# Minibinder edits against Immunity protein 7

The target is Immunity protein 7 from Lentzea.

Target sequence: MPEQPSPHRQKHRQMQWSIGVLGDFVWMNLPEARPFLAERIAAEVEEAIDHDRELQPIQPMDTARDVLWYPLIQPALDAEPMDEEWVTRLLRIVREAWELEPPPWEDTRYGLRVYVLENLDVPDYLPIVERLDPALHAVIRNVIGS

Starting binder: EDDEFELDFDFDDDDDGSFVPKVFIADAKDLAEIRKKLKENGGEEIEEFKTKDGLSIFFAEINGRLVIFVVDDDDDDD

Backbone model:
Amino acid sequence: MPEQPSPHRQKHRQMQWSIGVLGDFVWMNLPEARPFLAERIAAEVEEAIDHDRELQPIQPMDTARDVLWYPLIQPALDAEPMDEEWVTRLLRIVREAWELEPPPWEDTRYGLRVYVLENLDVPDYLPIVERLDPALHAVIRNVIGS
Amino acid sequence: EDDEFELDFDFDDDDDGSFVPKVFIADAKDLAEIRKKLKENGGEEIEEFKTKDGLSIFFAEINGRLVIFVVDDDDDDD
């Protein structure tokens, strides 16, 4: 007769946890970002376990910086030759993410502003944004140009 | 009695701008059955990450929704 499982050792728990509205959007709409987002998720899980604390949402600033800008957007803009179709997709993702409606405790727009829009607002990149996504260019001018 | 290993993939959250992934903590011995039930529910494994302490984290997708499996206590603790 197999040993009855101990209640303390048989744990199939469920908990709801958000990777943030920006993270969710990026996961669903930009498959190329998934490895980088998964790495941030794994780091949060490991940190929460190591410190015996609850899982916390991935902050929008971390997603914008560590999932979007450094691994994807900046390399795409810096590539020679630049893949204009790929850059256009990335700019569209940023513009669509800007229109997300997160809960009040998740400031998606601040994260996107600081780590994506401000980085796009430089002489090397801004003309590319104007050409490939004029609507996002207008967002940058409205938010930063004041 | 027969205890059926049950995974709850009920994603009741609506489209109000939030997608809340499910996180499951499971034993390594159940991993093969978890993968089987995932596939039976139309899910697809996407990514696996293994920490230095032997913790395995699996990312899967069911109907466009993220599911995360945290598998602790693997039988090969060497």
């Amino acid at each position: 007769m197999p040993e009855q499982p101990s209640p303390h050792r048989q744990k199939h728990r469920q908990m709801q946890w958000s990777i943030g509205v920006l993270g969710d959007f990026v996961w669903m709409n930009l498959p190329e970002a998934r490895p980088f987002l998964a790495e941030r998720i794994a780091a949060e899980v490991e940190e929460a376990i190591d410190h015996d604390r609850e899982l916390q949402p991935i902050q929008p600033m971390d997603t914008a910086r560590d999932v979007l800008w450094y691994p994807l957007i900046q390399p795409a803009l810096d590539a020679e030759p630049m893949d204009e179709e790929w850059v256009t997709r990335l700019l569209r993702i940023v513009r669509e993410a800007w229109e997300l409606e997160p809960p009040p405790w998740e400031d998606t727009r601040y994260g996107l502003r600081v780590y994506v829009l401000e980085n796009l607002d430089v002489p090397d990149y801004l003309p590319i944004v104007e050409r490939l996504d004029p609507a996002l260019h207008a967002v940058i001018r409205n938010v930063i140009g004041s | 009695e027969d205890d059926e290993f049950e995974l709850d993939f009920d994603f009741d959250d609506d489209d109000d701008g939030s997608f809340v992934p499910k996180v499951f903590i499971a034993d390594a011995k159940d991993l093969a059955e978890i993968r089987k039930k995932l596939k039976e529910n139309g899910g697809e494994e996407i990514e696996e990450f293994k920490t230095k302490d032997g913790l395995s984290i699996f990312f899967a997708e069911i109907n466009g929704r993220l599911v995360i499996f945290v598998v602790d206590d693997d039988d090969d603790d060497d």

All structures and outcomes here are computed predictions, not measurements.

## Trial 1: p.Asp8Gln and p.Lys52Asn

With p.Asp8Gln and p.Lys52Asn, computed binding goes down. In the starting binder, loop residue Asp8 only grazes target Gln14, and Lys52 on strand 2 only grazes target Glu46. The edited binder cannot be placed reliably, so there are no new contacts to compare. Losing a positive charge near an acidic patch may matter, but the edits cannot be separated. The starting binder remains the working design.

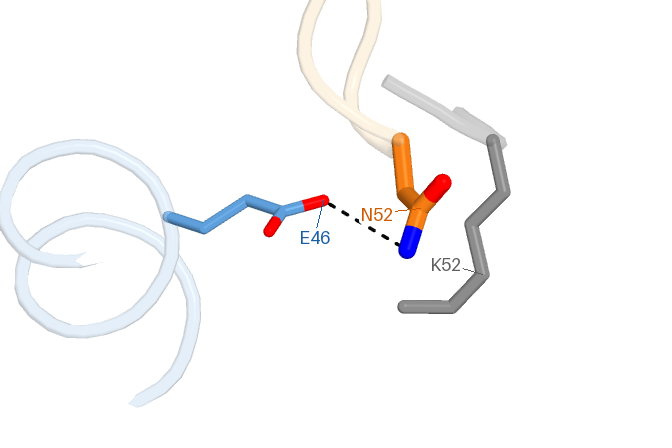
Close-up of p.Lys52Asn near target Glu46, with the old side chain gray, the new one orange and target residues blue. Here and below, any dashes link polar atoms that lie close in one sampled model; the discussion ignores those that don't recur across predictions.

## Trial 2: p.Phe24Gln

The edit p.Phe24Gln leaves computed binding about the same. On binder strand 1, glutamine rests against target Gln14 as phenylalanine does, while binder Val20 loses contact with target Trp17. In this background, the polar neighbor does not seem to require an aromatic ring. The edit is not kept.

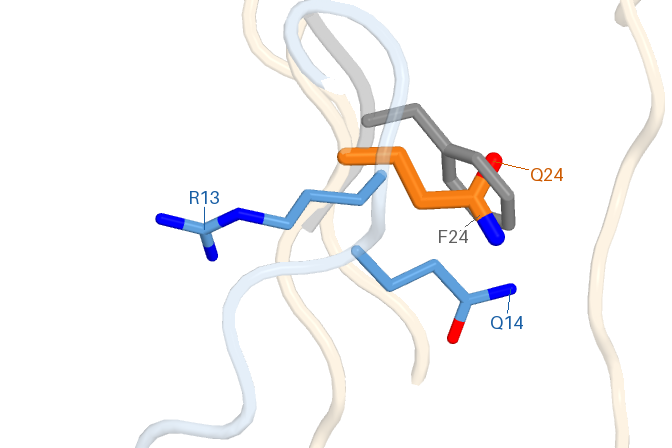
The p.Phe24Gln edit beside target Arg13 and Gln14.

## Trial 3: p.Ala26Met

Little change in affinity is expected from p.Ala26Met. Alanine and methionine at this strand 1 position both merely brush target Lys11, although binder Asp27 now leans on that lysine. The longer hydrophobic side chain apparently finds nothing to fill, and the working design keeps alanine.

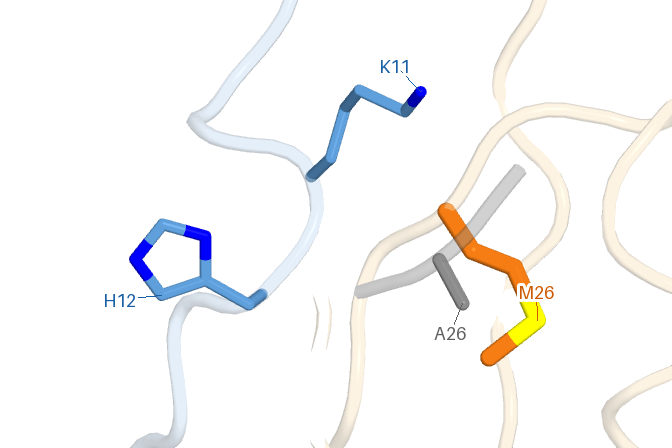
The p.Ala26Met edit with target Lys11 and His12.

## Trial 4: p.Asp8Ser and p.Asp16Gln

Together, p.Asp8Ser and p.Asp16Gln hold computed binding roughly level. Both remove negative charge from a binder loop. Ser8 skims target Gln14 as the aspartate does, and position 16 has no lasting contact in either form. Binder Val20 loses its contact with target Trp17 at no evident cost. Neither edit is retained.

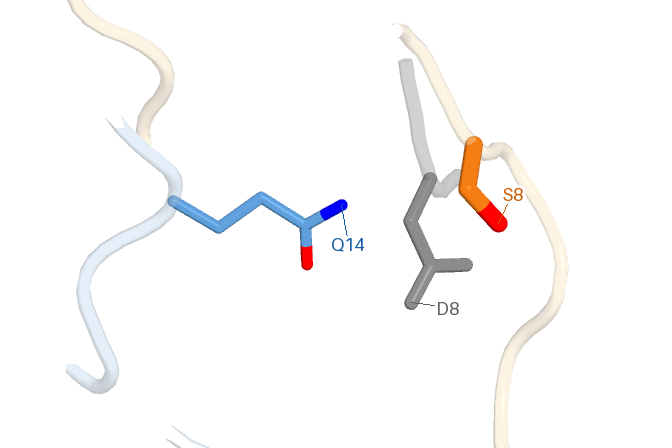
The p.Asp8Ser edit next to target Gln14.

## Trial 5: p.Phe24Leu and p.Ala26Asp

The pair p.Phe24Leu and p.Ala26Asp is expected to leave affinity much as it is. On binder strand 1, leucine gives up the ring's close fit against target Gln14 and only brushes Gln14 and Met15. Asp26 trades alanine's faint contact with target Lys11 for a faint one with His12, forming no salt bridge. The working design is unchanged.

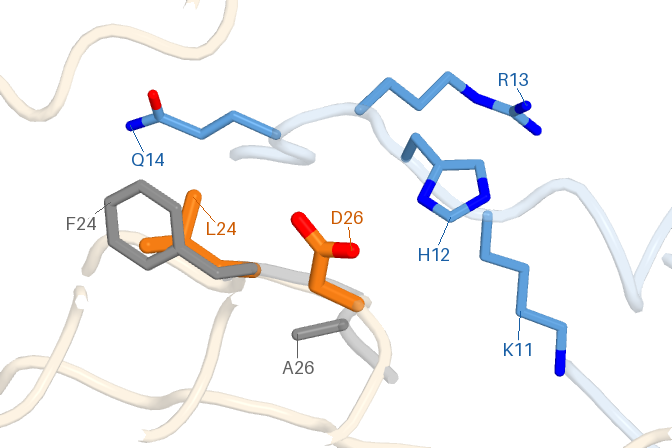
The p.Phe24Leu and p.Ala26Asp edits along target Lys11, His12, Arg13 and Gln14.

## Trial 6: p.Val23Leu and p.Phe59Glu

Combining p.Val23Leu with p.Phe59Glu is expected to reduce affinity. Binder Val23 on strand 1 makes a backbone hydrogen bond with target Met15 and sits against Met15 and Trp17. Binder Phe59 on strand 3 covers target Trp27, Ala38, Ile41 and Ala42. The variant yields no dependable complex. Putting a carboxylate on that hydrophobic surface is a plausible cause, but leucine may also fit the strand less well than valine. Both edits are discarded.

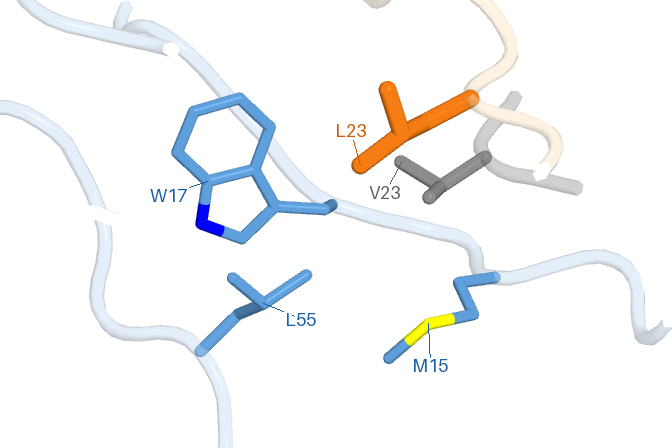
The p.Val23Leu edit among target Met15, Trp17 and Leu55.

## Trial 7: p.Asp8Asn and p.Glu61Asp

Computed binding after p.Asp8Asn and p.Glu61Asp is essentially unchanged. Binder loop position 8 loses its light touch on target Gln14. On strand 3, binder Glu61 forms a salt bridge with target Arg34, which the shorter aspartate does not maintain. That ion pair therefore seems to contribute little. The edits are not carried forward.

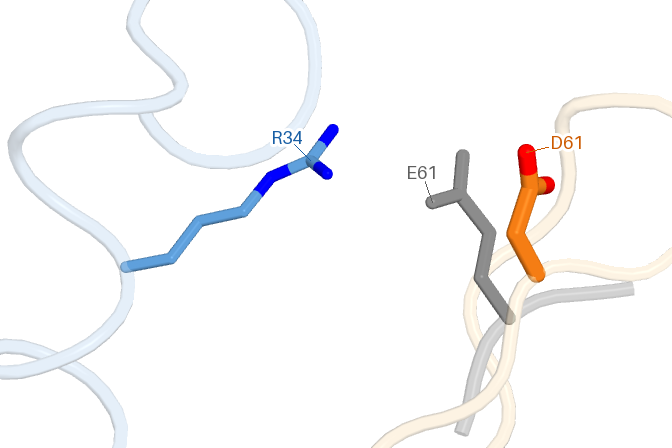
The p.Glu61Asp edit and target Arg34.

## Trial 8: p.Phe19Gly and p.Pro21Ala

When p.Phe19Gly and p.Pro21Ala are introduced, computed binding goes up. Binder loop residue Phe19 only grazes target Asp24 and Met28, whereas Gly19 makes a backbone hydrogen bond with target Ile19. On binder strand 1, Pro21 lies loosely along target Met15 through Ile19, whereas Ala21 pairs its backbone with target Trp17.

Proline lacks the amide hydrogen used in strand pairing, and glycine lets a backbone bend freely. Together the edits probably extend the pairing between the chains, though neither is tested alone. The gain comes despite the loss of binder Val20's contact with target Trp17 and binder Glu61's salt bridge to target Arg34. Both edits enter the working design.

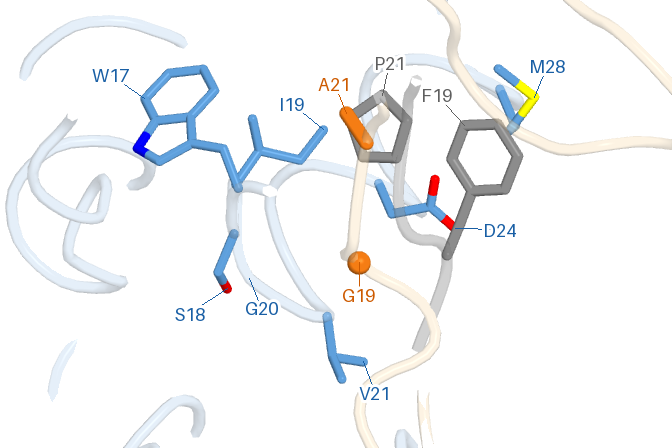
The p.Phe19Gly and p.Pro21Ala edits with target Trp17 through Val21, Asp24 and Met28.

## Trial 9: p.Asp16Ser and p.Asp75Ile

Making p.Asp16Ser and p.Asp75Ile has no appreciable effect on computed binding. Neither binder loop position engages the target consistently before or after, so the new hydrophobic side chain has no evident partner. A hydrogen bond from binder Asp30 to target His12 disappears. The working design keeps both aspartates.

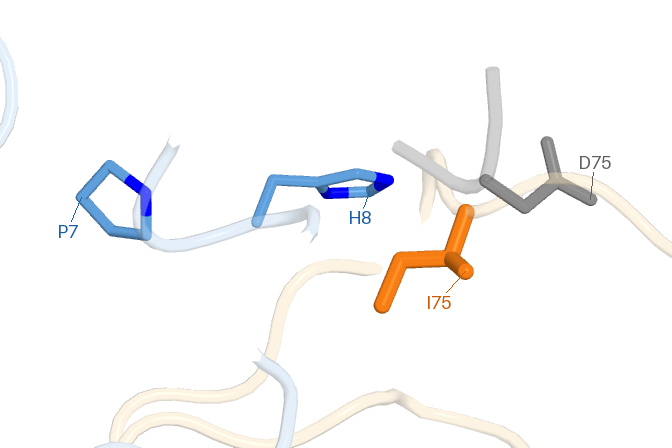
The p.Asp75Ile edit with target Pro7 and His8.

## Trial 10: p.Asp10Arg and p.Asp12Ala

With p.Asp10Arg and p.Asp12Ala, expected affinity stays about level. Binder loop position 10 has no persistent contact with either charge, and Ala12 loses the aspartate's marginal contact with target Gln16. Even a charge reversal seems to matter little without a partner across the interface. Neither edit is adopted.

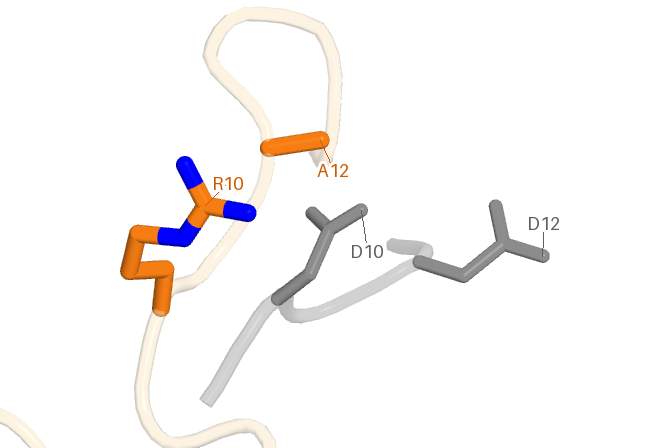
The p.Asp10Arg and p.Asp12Ala edits, with the old binder overlaid on the new pose and no target residue near enough to draw.

## Trial 11: p.Asp12Glu and p.Asp75Thr

The edits p.Asp12Glu and p.Asp75Thr scarcely move computed binding. Binder Glu12 preserves the charge but not the slight contact with target Gln16, and loop position 75 again finds no regular partner. These side chains appear peripheral, and the working design stays as it is.

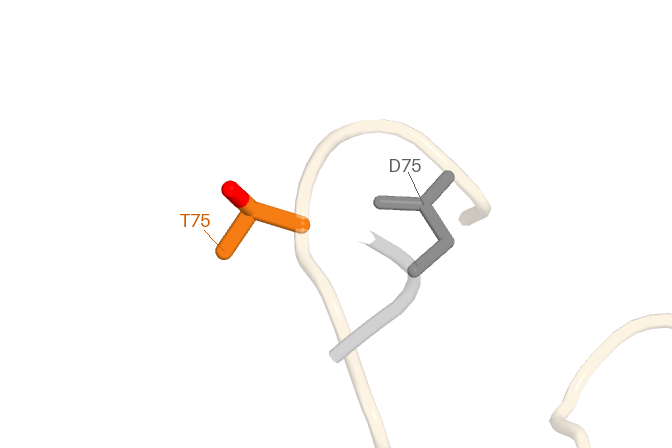
The p.Asp75Thr edit, with the old binder overlaid on the new pose and no target residue within drawing range.

## Trial 12: p.Ile25Trp

The single edit p.Ile25Trp is expected to enhance affinity. On binder strand 1, Ile25 lies against target Arg13 and makes a backbone hydrogen bond with it. Tryptophan preserves both interactions and also reaches target His8, Val45, Ile49 and Leu55. The broad indole ring probably fills hydrophobic space between the target's strand and helix that isoleucine cannot span.

Elsewhere, binder Asp12 gains a backbone hydrogen bond to target Gln16, and binder Val23 loses its packing against target Met15. Trp25 joins the working design.

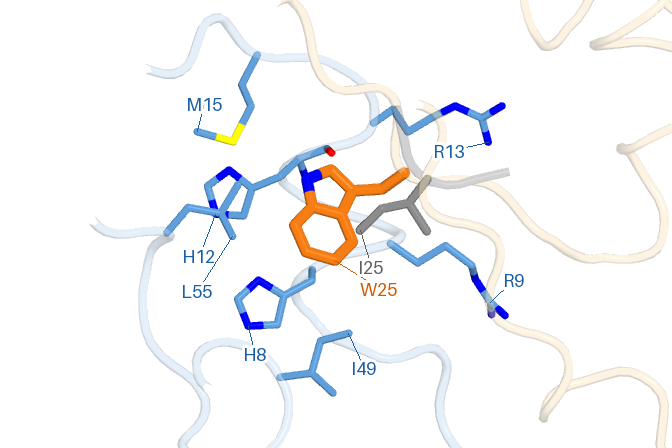
The p.Ile25Trp edit among target His8, Arg9, His12, Arg13, Met15, Ile49 and Leu55.

## Trial 13: p.Phe24Gln and p.Asp72Glu

On adding p.Phe24Gln and p.Asp72Glu, computed binding goes down sharply. Binder position 24 still rests on target Gln14, and Glu72 on strand 4 forms a salt bridge with target Arg9 where aspartate has no stable contact. Meanwhile, binder Asp12 loses its hydrogen bond to target Gln16, and binder Val23 parts from target Leu55.

These contacts do not readily explain so large a drop. Gln24 is neutral in trial 2, but the background now differs, so neither edit can be singled out. Both are dropped.

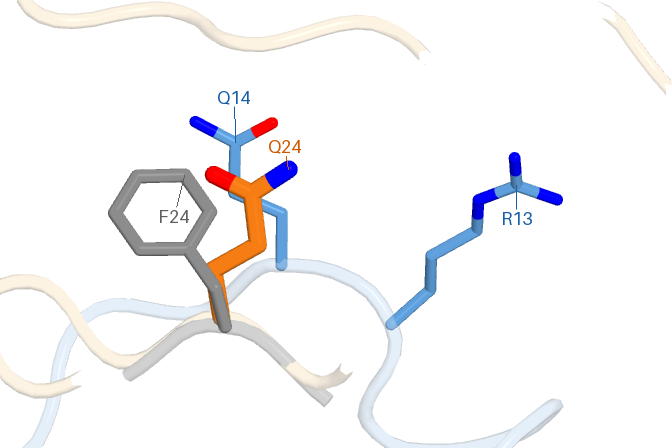
The p.Phe24Gln edit alongside target Arg13 and Gln14.

## Trial 14: p.Ala26Glu and p.Asp27Pro

Pairing p.Ala26Glu with p.Asp27Pro gives about the same computed binding. Neither original strand 1 residue holds a consistent contact in the working design. Glu26 now lies against target His12 and hydrogen-bonds to it, and Pro27 meets target Lys11. Binder Phe11 also reaches target Gln16, and binder Glu61 reaches target Met28. The added contacts bring no net benefit, perhaps because they bury little hydrophobic surface. The edits are not kept.

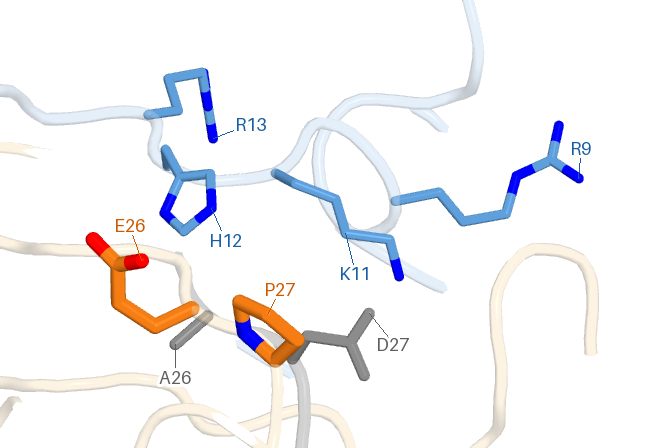
The p.Ala26Glu and p.Asp27Pro edits with target Arg9, Lys11, His12 and Arg13.

## Trial 15: p.Glu47Met and p.Thr51Ile

For p.Glu47Met with p.Thr51Ile, computed binding goes up. Both sit on binder strand 2, facing the target's helices. Glu47 only skims target Trp27 and Pro35, whereas methionine settles against Trp27, Arg34 and Ala38. Thr51 touches and hydrogen-bonds to target Glu46, while isoleucine gives up that bond and covers Ala42, Val45 and Glu46.

Binder Glu61 also gains a hydrogen bond to target Trp27, and binder Asp53 no longer sits close to the like charges of target Glu46 and Asp50. Wider hydrophobic coverage and less repulsion could both contribute, and the share of each edit is unknown. Both pass into the working design.

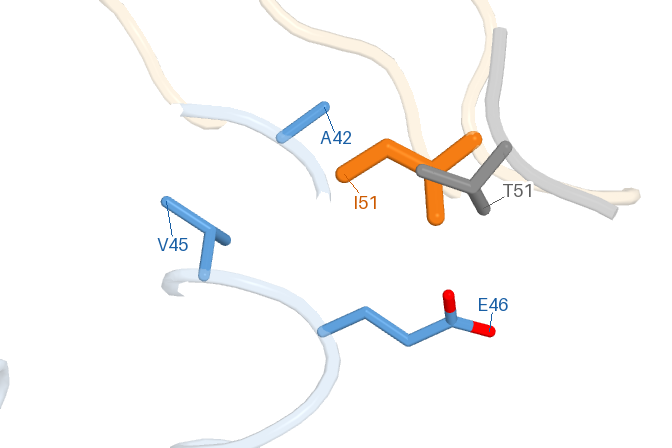
The p.Thr51Ile edit against target Ala42, Val45 and Glu46.

## Trial 16: p.Glu6Asp and p.Glu45Asn

Introducing p.Glu6Asp and p.Glu45Asn is expected to make little difference to affinity. Binder loop position 6 grazes target Gln14 either way, and strand 2 position 45 has no durable contact. Binder Met47, Ile57 and Glu61 lose contacts with target Ala38, Val45 and Trp27, respectively, without an evident penalty. Both glutamates stay in the working design.

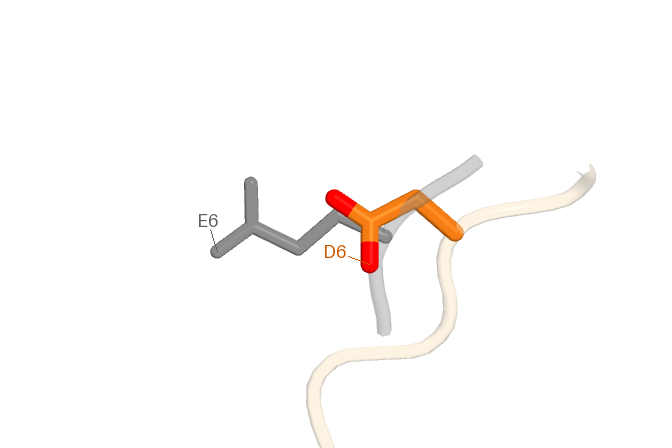
The p.Glu6Asp edit, with no target residue close enough to show.

## Trial 17: p.Phe5Leu and p.Asp12His

With p.Phe5Leu and p.Asp12His in place, computed binding holds steady. In the binder's loop, Phe5 rests on target His12, while leucine merely brushes target Lys11. Binder His12 keeps the aspartate's backbone hydrogen bond to target Gln16 and adds packing against it. The changes may offset each other, or both may be minor. Neither is carried forward.

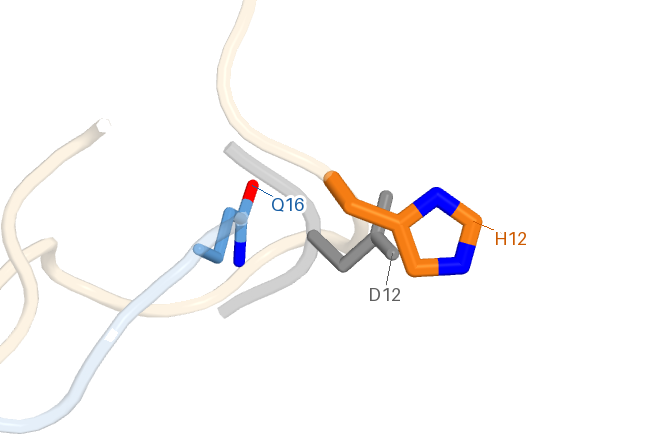
The p.Asp12His edit beside target Gln16.

## Trial 18: p.Asp8Ser and p.Phe24Gln

The combination of p.Asp8Ser and p.Phe24Gln is expected to reduce affinity. Binder Ser8 keeps the aspartate's backbone hydrogen bond to target Gln14. Gln24 still lies against target Gln14, now also touches His12, and hydrogen-bonds to Gln14 and the backbone of His12 and Arg13. Binder Val23 regains contact with target Met15.

However, binder Trp25 loses contact with target Leu55, and binder Asp12 and Glu61 lose their hydrogen bonds to target Gln16 and Trp27. Gln24 is shared with trial 13, hinting that it suits the remodelled strand less well than the original one, but it is not tested alone in this background. Neither edit is kept.

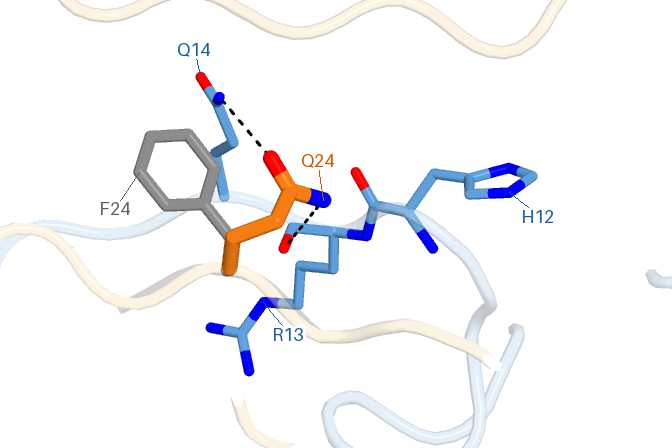
The p.Phe24Gln edit with target His12, Arg13 and Gln14.

## Trial 19: p.Ser18Thr and p.Ile57Tyr

After p.Ser18Thr and p.Ile57Tyr, expected affinity is about the same. Binder loop position 18 exchanges a hydrogen bond to target Asp24 for contact with target Val21. On strand 3, tyrosine covers target Ala42 and Val45 just as isoleucine does, so its extra bulk reaches nothing new. Binder Val23, Met47 and Ile51 lose contacts with target Leu55, Ala38 and Val45, respectively. The working design is unchanged.

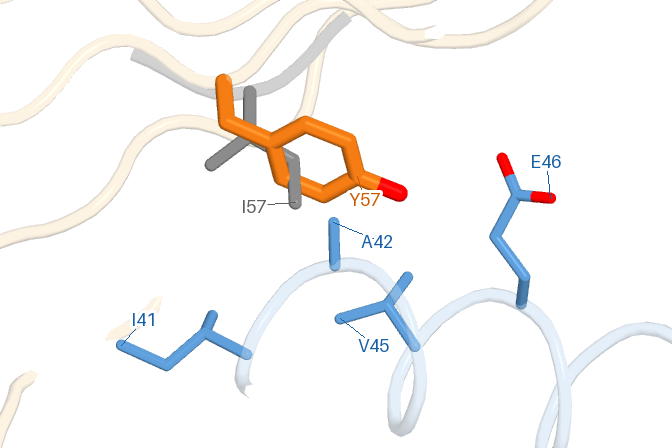
The p.Ile57Tyr edit facing target Ile41, Ala42, Val45 and Glu46.

## The resulting design

The best design overall comes from trial 15 and carries p.Phe19Gly, p.Pro21Ala, p.Ile25Trp, p.Glu47Met and p.Thr51Ile. Its computed binding is far above that of the starting binder, and its interface is predicted with confidence.

Final binder: EDDEFELDFDFDDDDDGSGVAKVFWADAKDLAEIRKKLKENGGEEIMEFKIKDGLSIFFAEINGRLVIFVVDDDDDDD

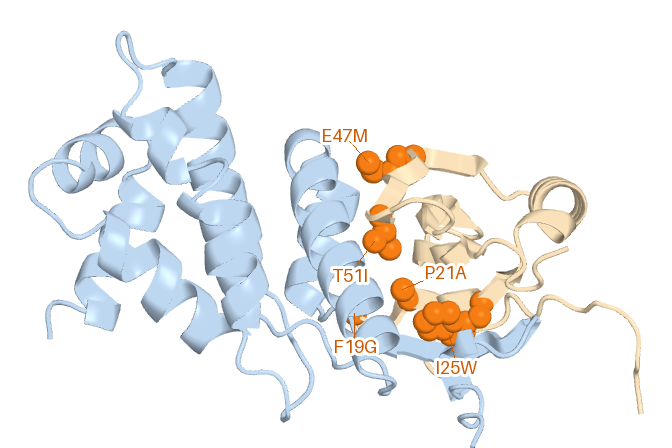
The whole complex, with the target pale blue, the binder pale orange and side chains that differ from the start as orange spheres.

## What this target wants from a binder

The predictions favor a binder strand that pairs backbone to backbone with the target from His12 to Gly20. Binder Gly19, Ala21, Val23 and Trp25 supply this pairing. Small residues are favored at 19 and 21, with no proline at 21. Position 25 benefits from a large aromatic side chain that reaches target Val45, Ile49 and Leu55.

They also favor hydrophobic cover over target Trp27, Ala38, Ile41, Ala42 and Val45. Binder Met47, Phe49, Ile51, Ile57 and Phe59 provide it, supported by Ile46, Leu66, Ile68 and Val70, although several of these are never varied.

The predictions argue against placing charge on that hydrophobic surface, and suggest keeping acidic side chains away from target Glu46 and Asp50. Binder Val23, Phe24, Lys52 and Phe59 are safest retained, with the caveat that the evidence comes from paired edits. Extra polar contacts at the rim and changes at binder loop positions 10, 12, 16 and 75 offer little predicted gain.